Designing a minibinder against glutathione S-transferase omega from Gobiidae

Target sequence: MVTEKCFAKGSAAPGPVPKGHIRLYSMRFCPFAQRTRLVLIAKGIKHDTVNIHLKEKPDWFLELNPLGLVPTLETEAGEVVYESTITCDYLDEVYPQNKLLPQTPLEKAKQKMMLEHFSKVTPYFYKITMAKTNGRISLDLLLN

Starting binder sequence: MSSEEILKKLEERLKTYDPDQALKLVIAFMVAEEASKYGISLEFAFRVLAEDFDVPDGIEELFQ

Modelled complex:
């Protein structure tokens, strides 16, 4: 896994997506990008990672994704997919080996039960924890 | 573990955390939620996360 320095304003574009790979545009301390990275690794998908300096975004990245957000996936054919939940579901559908989403009614029910449990904790967890991050991550972004 | 128990343990843990550790805890929690959605074990998820930064020790206890 590549954890190279961030690409910032003025940097050269990283070149084409390597053959047989999908590219993840990421940032190490972005929780949404880490979700997509988890799915890529869990499914054993060949990928490279390009870290973006989110405060000084390169113009070539804004041309690729005008919203300038990570995670962003770029396919070998140059197609772009973004929004963390969308990228995760896309990866599970396009790469059908090692299917992650539940396939049987019982598995789906168990997943929903687990997600329901998280839903009762998540807002209070973020509220308590965000007070300690000294404003390093937006509460609105976490709860949307 | 009940949501009240989880939140109480979280508050006790945060008494000694600095802002960077708290940020890492938020990231770990969001990754744990996604791992649960996809049936990925927390052990695997935290090992993946640890490739990018130091995951706070004993964080698994908050999700059990």
């Amino acid at each position: 896994m590549v954890t190279e320095k961030c690409f910032a304003k003025g940097s050269a574009a990283p070149g084409p997506v390597p053959k047989g790979h999908i590219r993840l545009y990421s940032m190490r301390f972005c929780p949404f990008a880490q979700r997509t990275r988890l799915v890529l690794i869990a499914k054993g998908i060949k990928h490279d990672t390009v870290n973006i300096h989110l405060k000084e975004k390169p113009d070539w990245f804004l041309e690729l994704n005008p919203l300038g957000l990570v995670p962003t996936l770029e396919t070998e054919a140059g197609e772009v997919v973004y929004e963390s939940t969308i990228t995760c579901d896309y990866l599970d559908e396009v790469y059908p080996q090692n299917k992650l989403l539940p396939q049987t009614p019982l598995e789906k029910a168990k997943q929903k039960m687990m997600l329901e449990h998280f839903s009762k904790v998540t807002p209070y967890f973020y509220k308590i924890t965000m007070a300690k991050t000294n404003g390093r991550i937006s509460l609105d972004l976490l709860l949307n | 573990m009940s949501s009240e128990e989880i939140l109480k343990k979280l508050e006790e843990r945060l008494k000694t955390y600095d802002p960077d550790q708290a940020l890492k805890l938020v990231i770990a929690f969001m990754v744990a939620e996604e791992a649960s959605k996809y049936g990925i074990s927390l052990e695997f998820a935290f090992r993946v996360l640890a490739e990018d930064f130091d995951v706070p020790d004993g964080i698994e206890e908050l999700f059990q």

Every structure here, and every gain, loss or lack of change in binding, is estimated by computation rather than measured.

1. E11H leaves predicted affinity about the same. In the binder's first helix, E11 rests against target I128, whereas histidine finds no steady partner, so this contact appears dispensable. The starting design remains the parent, the best design so far and the basis of the next variant.

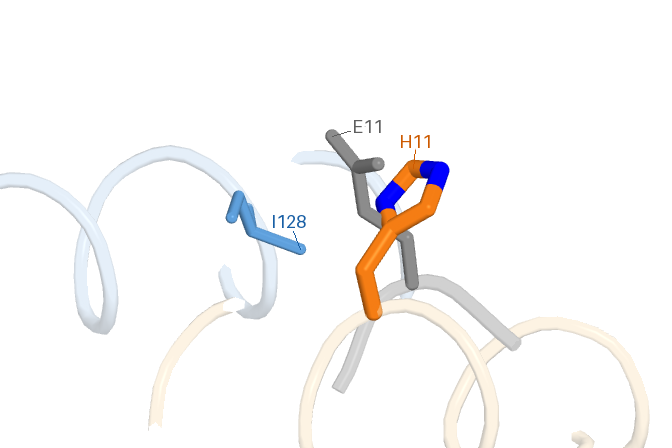
E11H near target I128, with the old side chain gray, the new one orange and target residues blue. Throughout, dashed lines are the polar contacts of just the one model drawn; the description keeps to bonds found in a majority of the models.

2. L7E/V31M/I40N is predicted to bind worse and is dropped. The binder shifts: position 7 trades target Y124 and I128 for F125, and the larger M31 reaches target F29 as well as Q34. Loop residue I40 fits against target L38, A42 and L100, which asparagine only grazes. Putting polar groups on greasy surfaces is a plausible cost, though no substitution is tested alone.

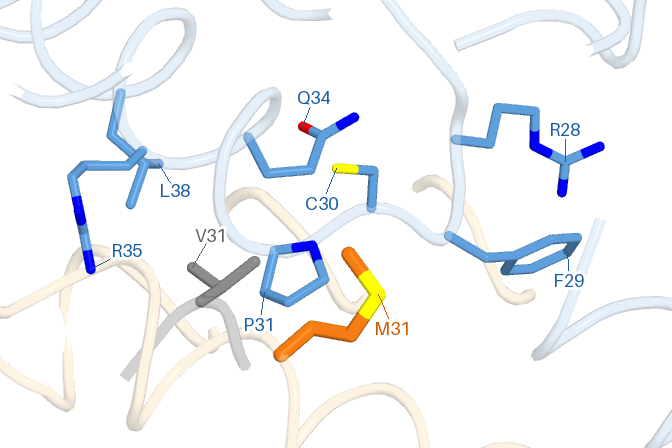
V31M among target residues including F29, P31 and Q34.

3. K37Y is favored by the calculation and becomes the parent. Lysine, in the second helix, forms a salt bridge with target D89 and a backbone hydrogen bond to Q111. Tyrosine gives up the bridge, but hydrogen-bonds to Q111 and lies against Q111, M114 and F118. A broad ring probably suits this partly nonpolar patch, although the whole binder also repositions.

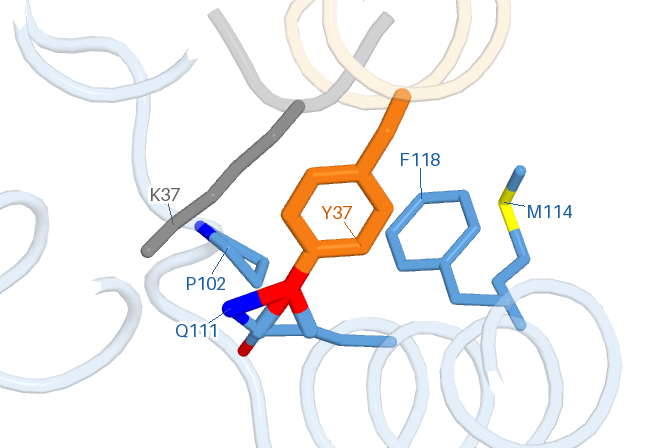
K37Y with target Q111, M114 and F118, the old binder overlaid on the new pose.

4. With E51Q, predicted affinity is essentially unchanged, and the parent stays. The third helix's salt bridge to target R37 becomes a hydrogen bond, suggesting that a neutral polar partner serves this arginine about as well as a charged one.

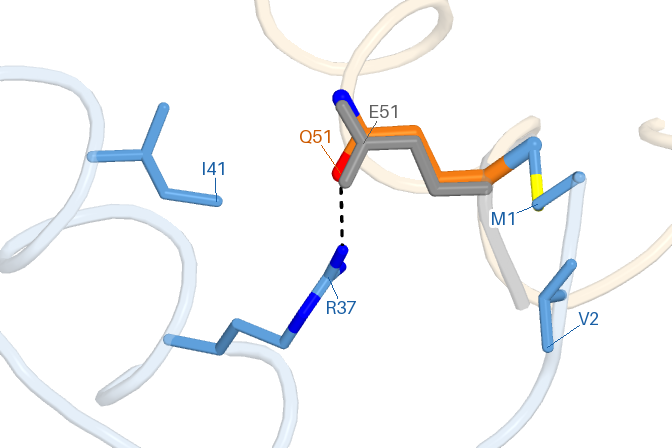
E51Q beside target R37 and I41.

5. E34K is neither favored nor disfavored by the calculation and is not kept. The second helix loses a salt bridge to target R35, but lysine still lies along that arginine. Since even charge reversal is tolerated, the side chain's hydrocarbon stem may matter more than its tip.

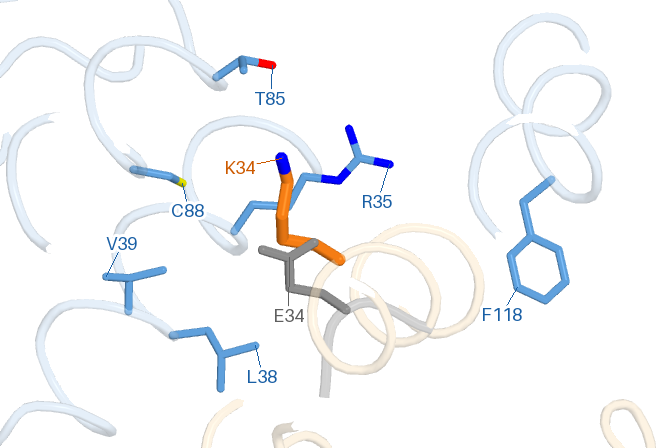
E34K with target R35, L38 and V39.

6. Predicted affinity increases with E33Q/S36M, which is carried forward. Both sites are in the second helix. E33 leans on target F118 and V121; glutamine stays on F118 and hydrogen-bonds to its backbone and to R35. S36 has no stable partner, while methionine reaches target M114. Either the hydrogen bonds or the added nonpolar contact could account for the gain.

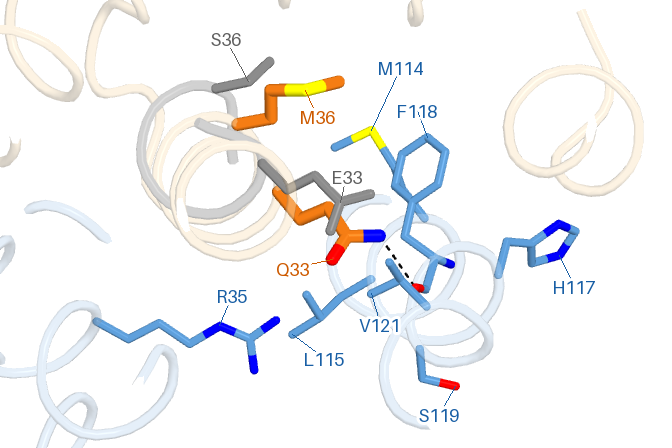
E33Q/S36M with target R35, M114 and F118.

7. M36L is predicted to bind about as well as the parent, which is retained. The shorter leucine only brushes target M114, so methionine's close fit there seems unnecessary. This hints that Q33 matters in the previous variant, without showing that serine would suffice at 36.

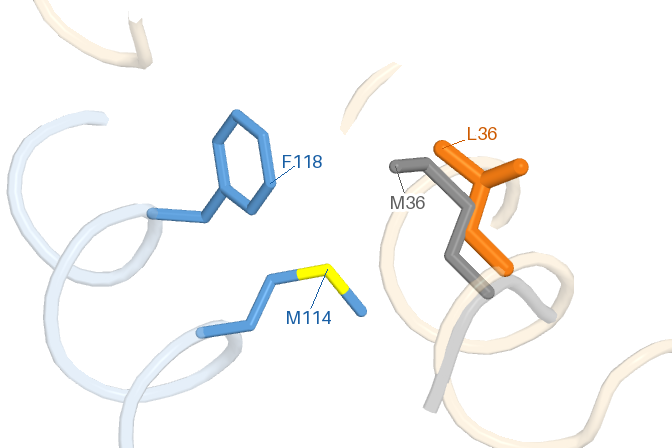
M36L near target M114 and F118.

8. E34I/Y38M/D52S is predicted to bind better and takes over as parent. Isoleucine keeps the contact with target R35, consistent with charge being optional at 34. At the end of the second helix, M38 loses tyrosine's hydrogen bond to target D89, but keeps V39, C88, L100 and L101 and adds D92. In the third helix, S52 gives up the salt bridge to target R37 while preserving contact with R28 and a hydrogen bond to Q34. Flexible methionine may fit its mostly nonpolar pocket better, but the credit cannot be divided.

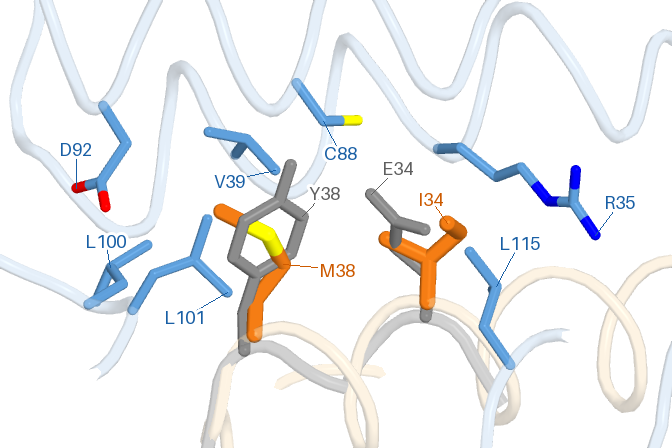
Y38M and E34I with target R35, V39, C88, D92, L100 and L101.

9. Predicted affinity decreases with S3D, so it is set aside. Serine, near the binder's N-terminus, touches target H117 and F118; aspartate retains only H117. Farther along the helix, binder K15 loses its hydrogen bond to target N144. A carboxylate may sit poorly beside the F118 ring and disturb how this helix lies.

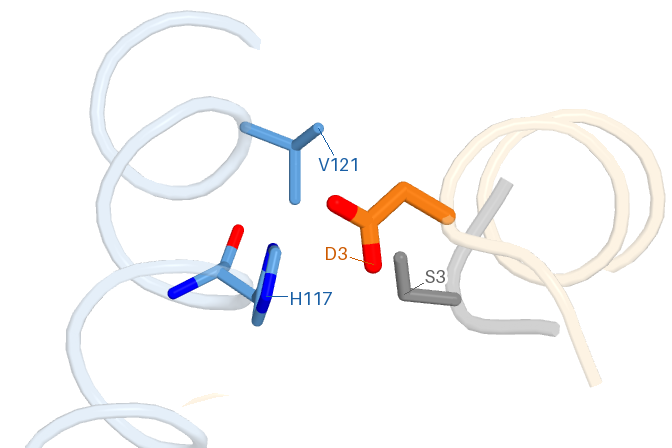
S3D with target H117 and V121, the old binder overlaid on the new pose.

10. E11Q/A35L/M38S is strongly disfavored by the calculation and is discarded. Q11 adds a hydrogen bond to its target neighbor Y124, and position 35 exchanges a glancing contact with target L38 for one with Q111. Serine at 38 makes a backbone hydrogen bond with target L100 but cannot fill the pocket methionine occupies. That vacancy is the likeliest cause, though it is not isolated.

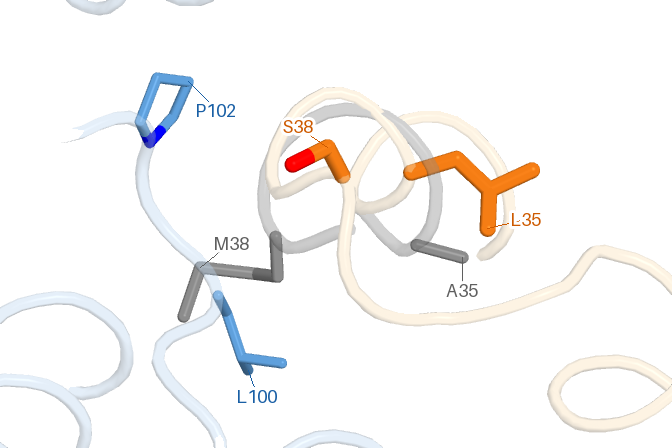
M38S and A35L with target L100 and P102, the old binder overlaid on the new pose.

11. L23E makes no appreciable difference to predicted affinity and is not adopted. Leucine, early in the second helix, contacts target F125, I128 and K132. Glutamate keeps only K132 but forms a salt bridge with it, which may offset the lost nonpolar packing.

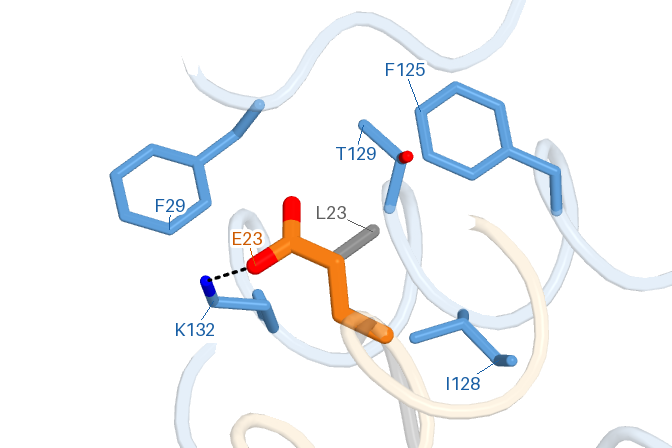
L23E with target F125, I128 and K132.

12. I6Y is predicted to bind worse, and the parent stands. Both side chains rest on target F118, so the local contacts do not explain the decline. Binder L7 loses target K120 and binder L14 loses Y124, suggesting that the bulkier ring nudges the first helix out of place.

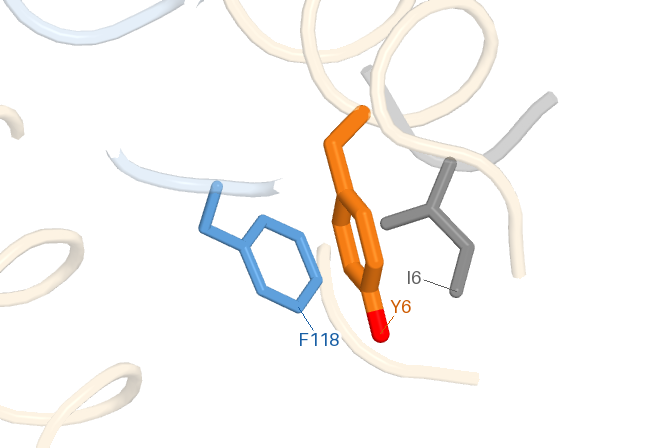
I6Y against target F118.

13. For S3D/L23E, predicted affinity decreases sharply, and the pair is rejected. D3 now has no lasting target contact. E23 leaves leucine's partners and merely skims target F29, without the K132 salt bridge it forms as a single substitution. A change that is neutral alone can apparently become costly when another part of the interface loosens.

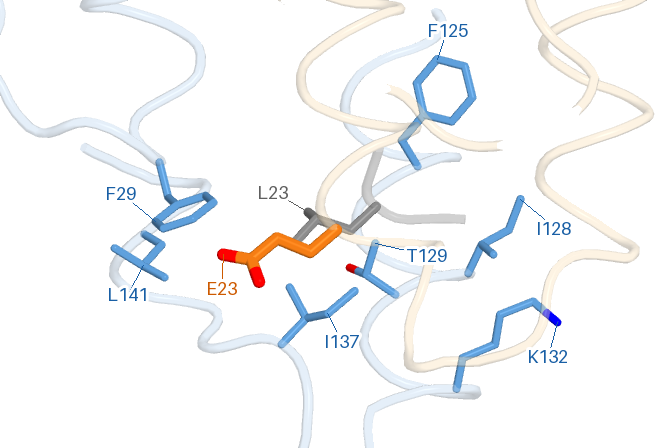
L23E in the double variant, with target F29, F125, I128 and K132.

14. L14A/L23P/Q33E is predicted to bind much worse and goes no further. Shrinking L14 removes its packing on target Y124, I128 and L143, leaving a backbone hydrogen bond to K132. P23 exchanges target F125, I128 and K132 for I137, and proline may also strain the helix. E33 gains a salt bridge to target R35 and a hydrogen bond to T122 but loses L115. Removing two leucines from the nonpolar face could be responsible, though the reversion at 33 may contribute.

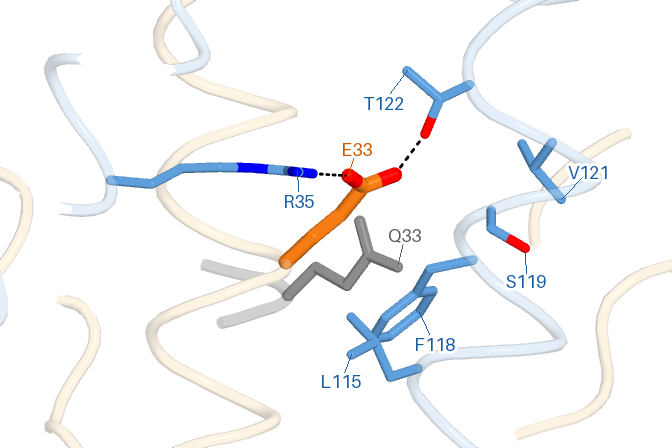
Q33E with target R35, L115, F118 and T122.

15. The calculation heavily disfavors S3Q/P19A/Q33W, which is not kept. Q3 preserves serine's contacts and hydrogen-bonds to target H117, while A19 adds target T133 to proline's contact with K132. Tryptophan lies on target M114 and F118 but forfeits Q33's hydrogen bonds to R35 and the L115 backbone. Those lost bonds are the clearest suspect among the three changes.

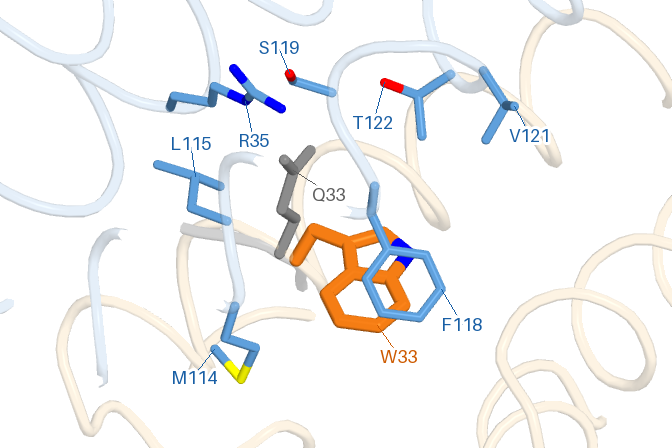
Q33W with target R35, M114, L115 and F118.

16. Predicted affinity decreases greatly with D20Y/Q33M/F53L, leaving the parent in place. Y20 trades a salt bridge with target K132 for contact with target F29. In the loop after the third helix, L53 keeps F29 and adds target R28. M33 touches target L115, F118 and S119 but, like tryptophan, lacks glutamine's hydrogen bonds. This fits a polar preference at 33, though the lost salt bridge may also count.

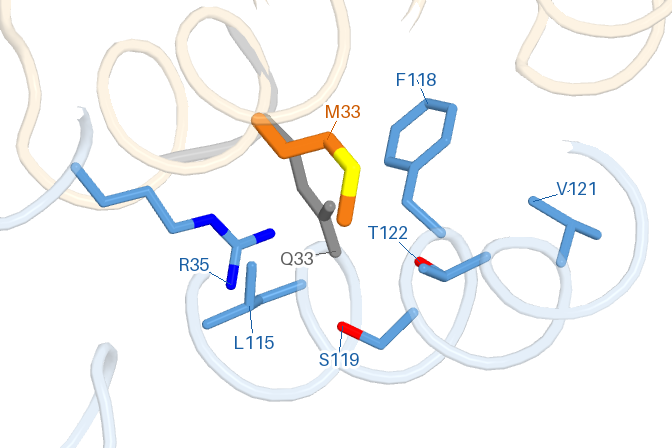
Q33M with target R35, L115, F118 and S119.

17. Y17F/L49V is predicted to bind far worse and is dropped. Loop residue Y17 only brushes target L139, while F17 makes a backbone hydrogen bond to K132. In the third helix, L49 rests on target Q34, but the shorter valine just skims R37. The binder also shifts, and these small local changes do not readily explain so large a loss.

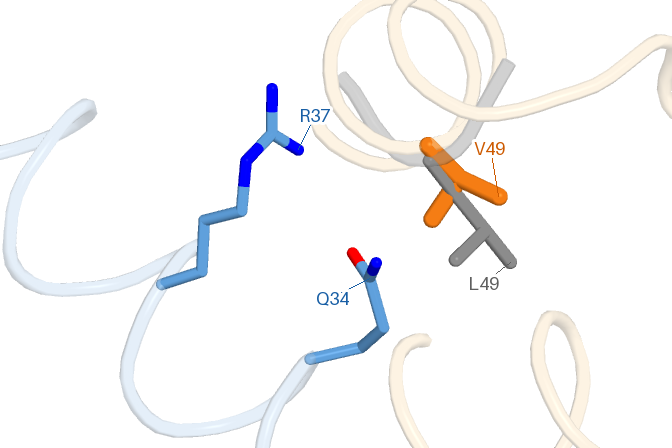
L49V near target Q34 and R37.

The best design overall is variant 8, which carries E33Q/E34I/S36M/K37Y/Y38M/D52S. It is predicted to bind far better than the starting design, and its modelled interface is confident.

Final binder sequence: MSSEEILKKLEERLKTYDPDQALKLVIAFMVAQIAMYMGISLEFAFRVLAESFDVPDGIEELFQ

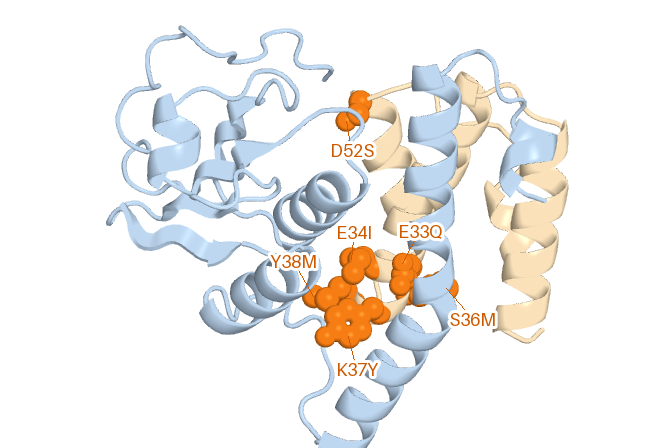
The final complex, with the target pale blue, the binder pale orange and side chains that differ from the start as orange spheres.

Against this target, the predictions favor broad nonpolar coverage with well-placed polar groups. Binder L7, L14, L23, V26, F29 and M30 cover the target helix bearing F118, V121, Y124, F125 and I128. Binder I40, F44 and V48 gather around target L38, and M38 fills the pocket lined by V39, C88, L100 and L101. These sites appear to want hydrophobic side chains, although several are never varied.

Tyrosine at binder position 37, against target Q111 and L115, has the clearest individual support. Glutamine at 33, bonding to target R35 and the L115 backbone, is favored only on evidence from combined substitutions. Charge looks optional at binder positions 11, 34, 51 and 52, and either methionine or leucine serves at 36.

The calculations argue against aspartate at 3, especially together with glutamate at 23, and against tyrosine at 6. More tentatively, they disfavor polar residues at 7 and 40, shrinking 14, 38 or 49, proline at 23, and purely packing-based replacements for glutamine at 33.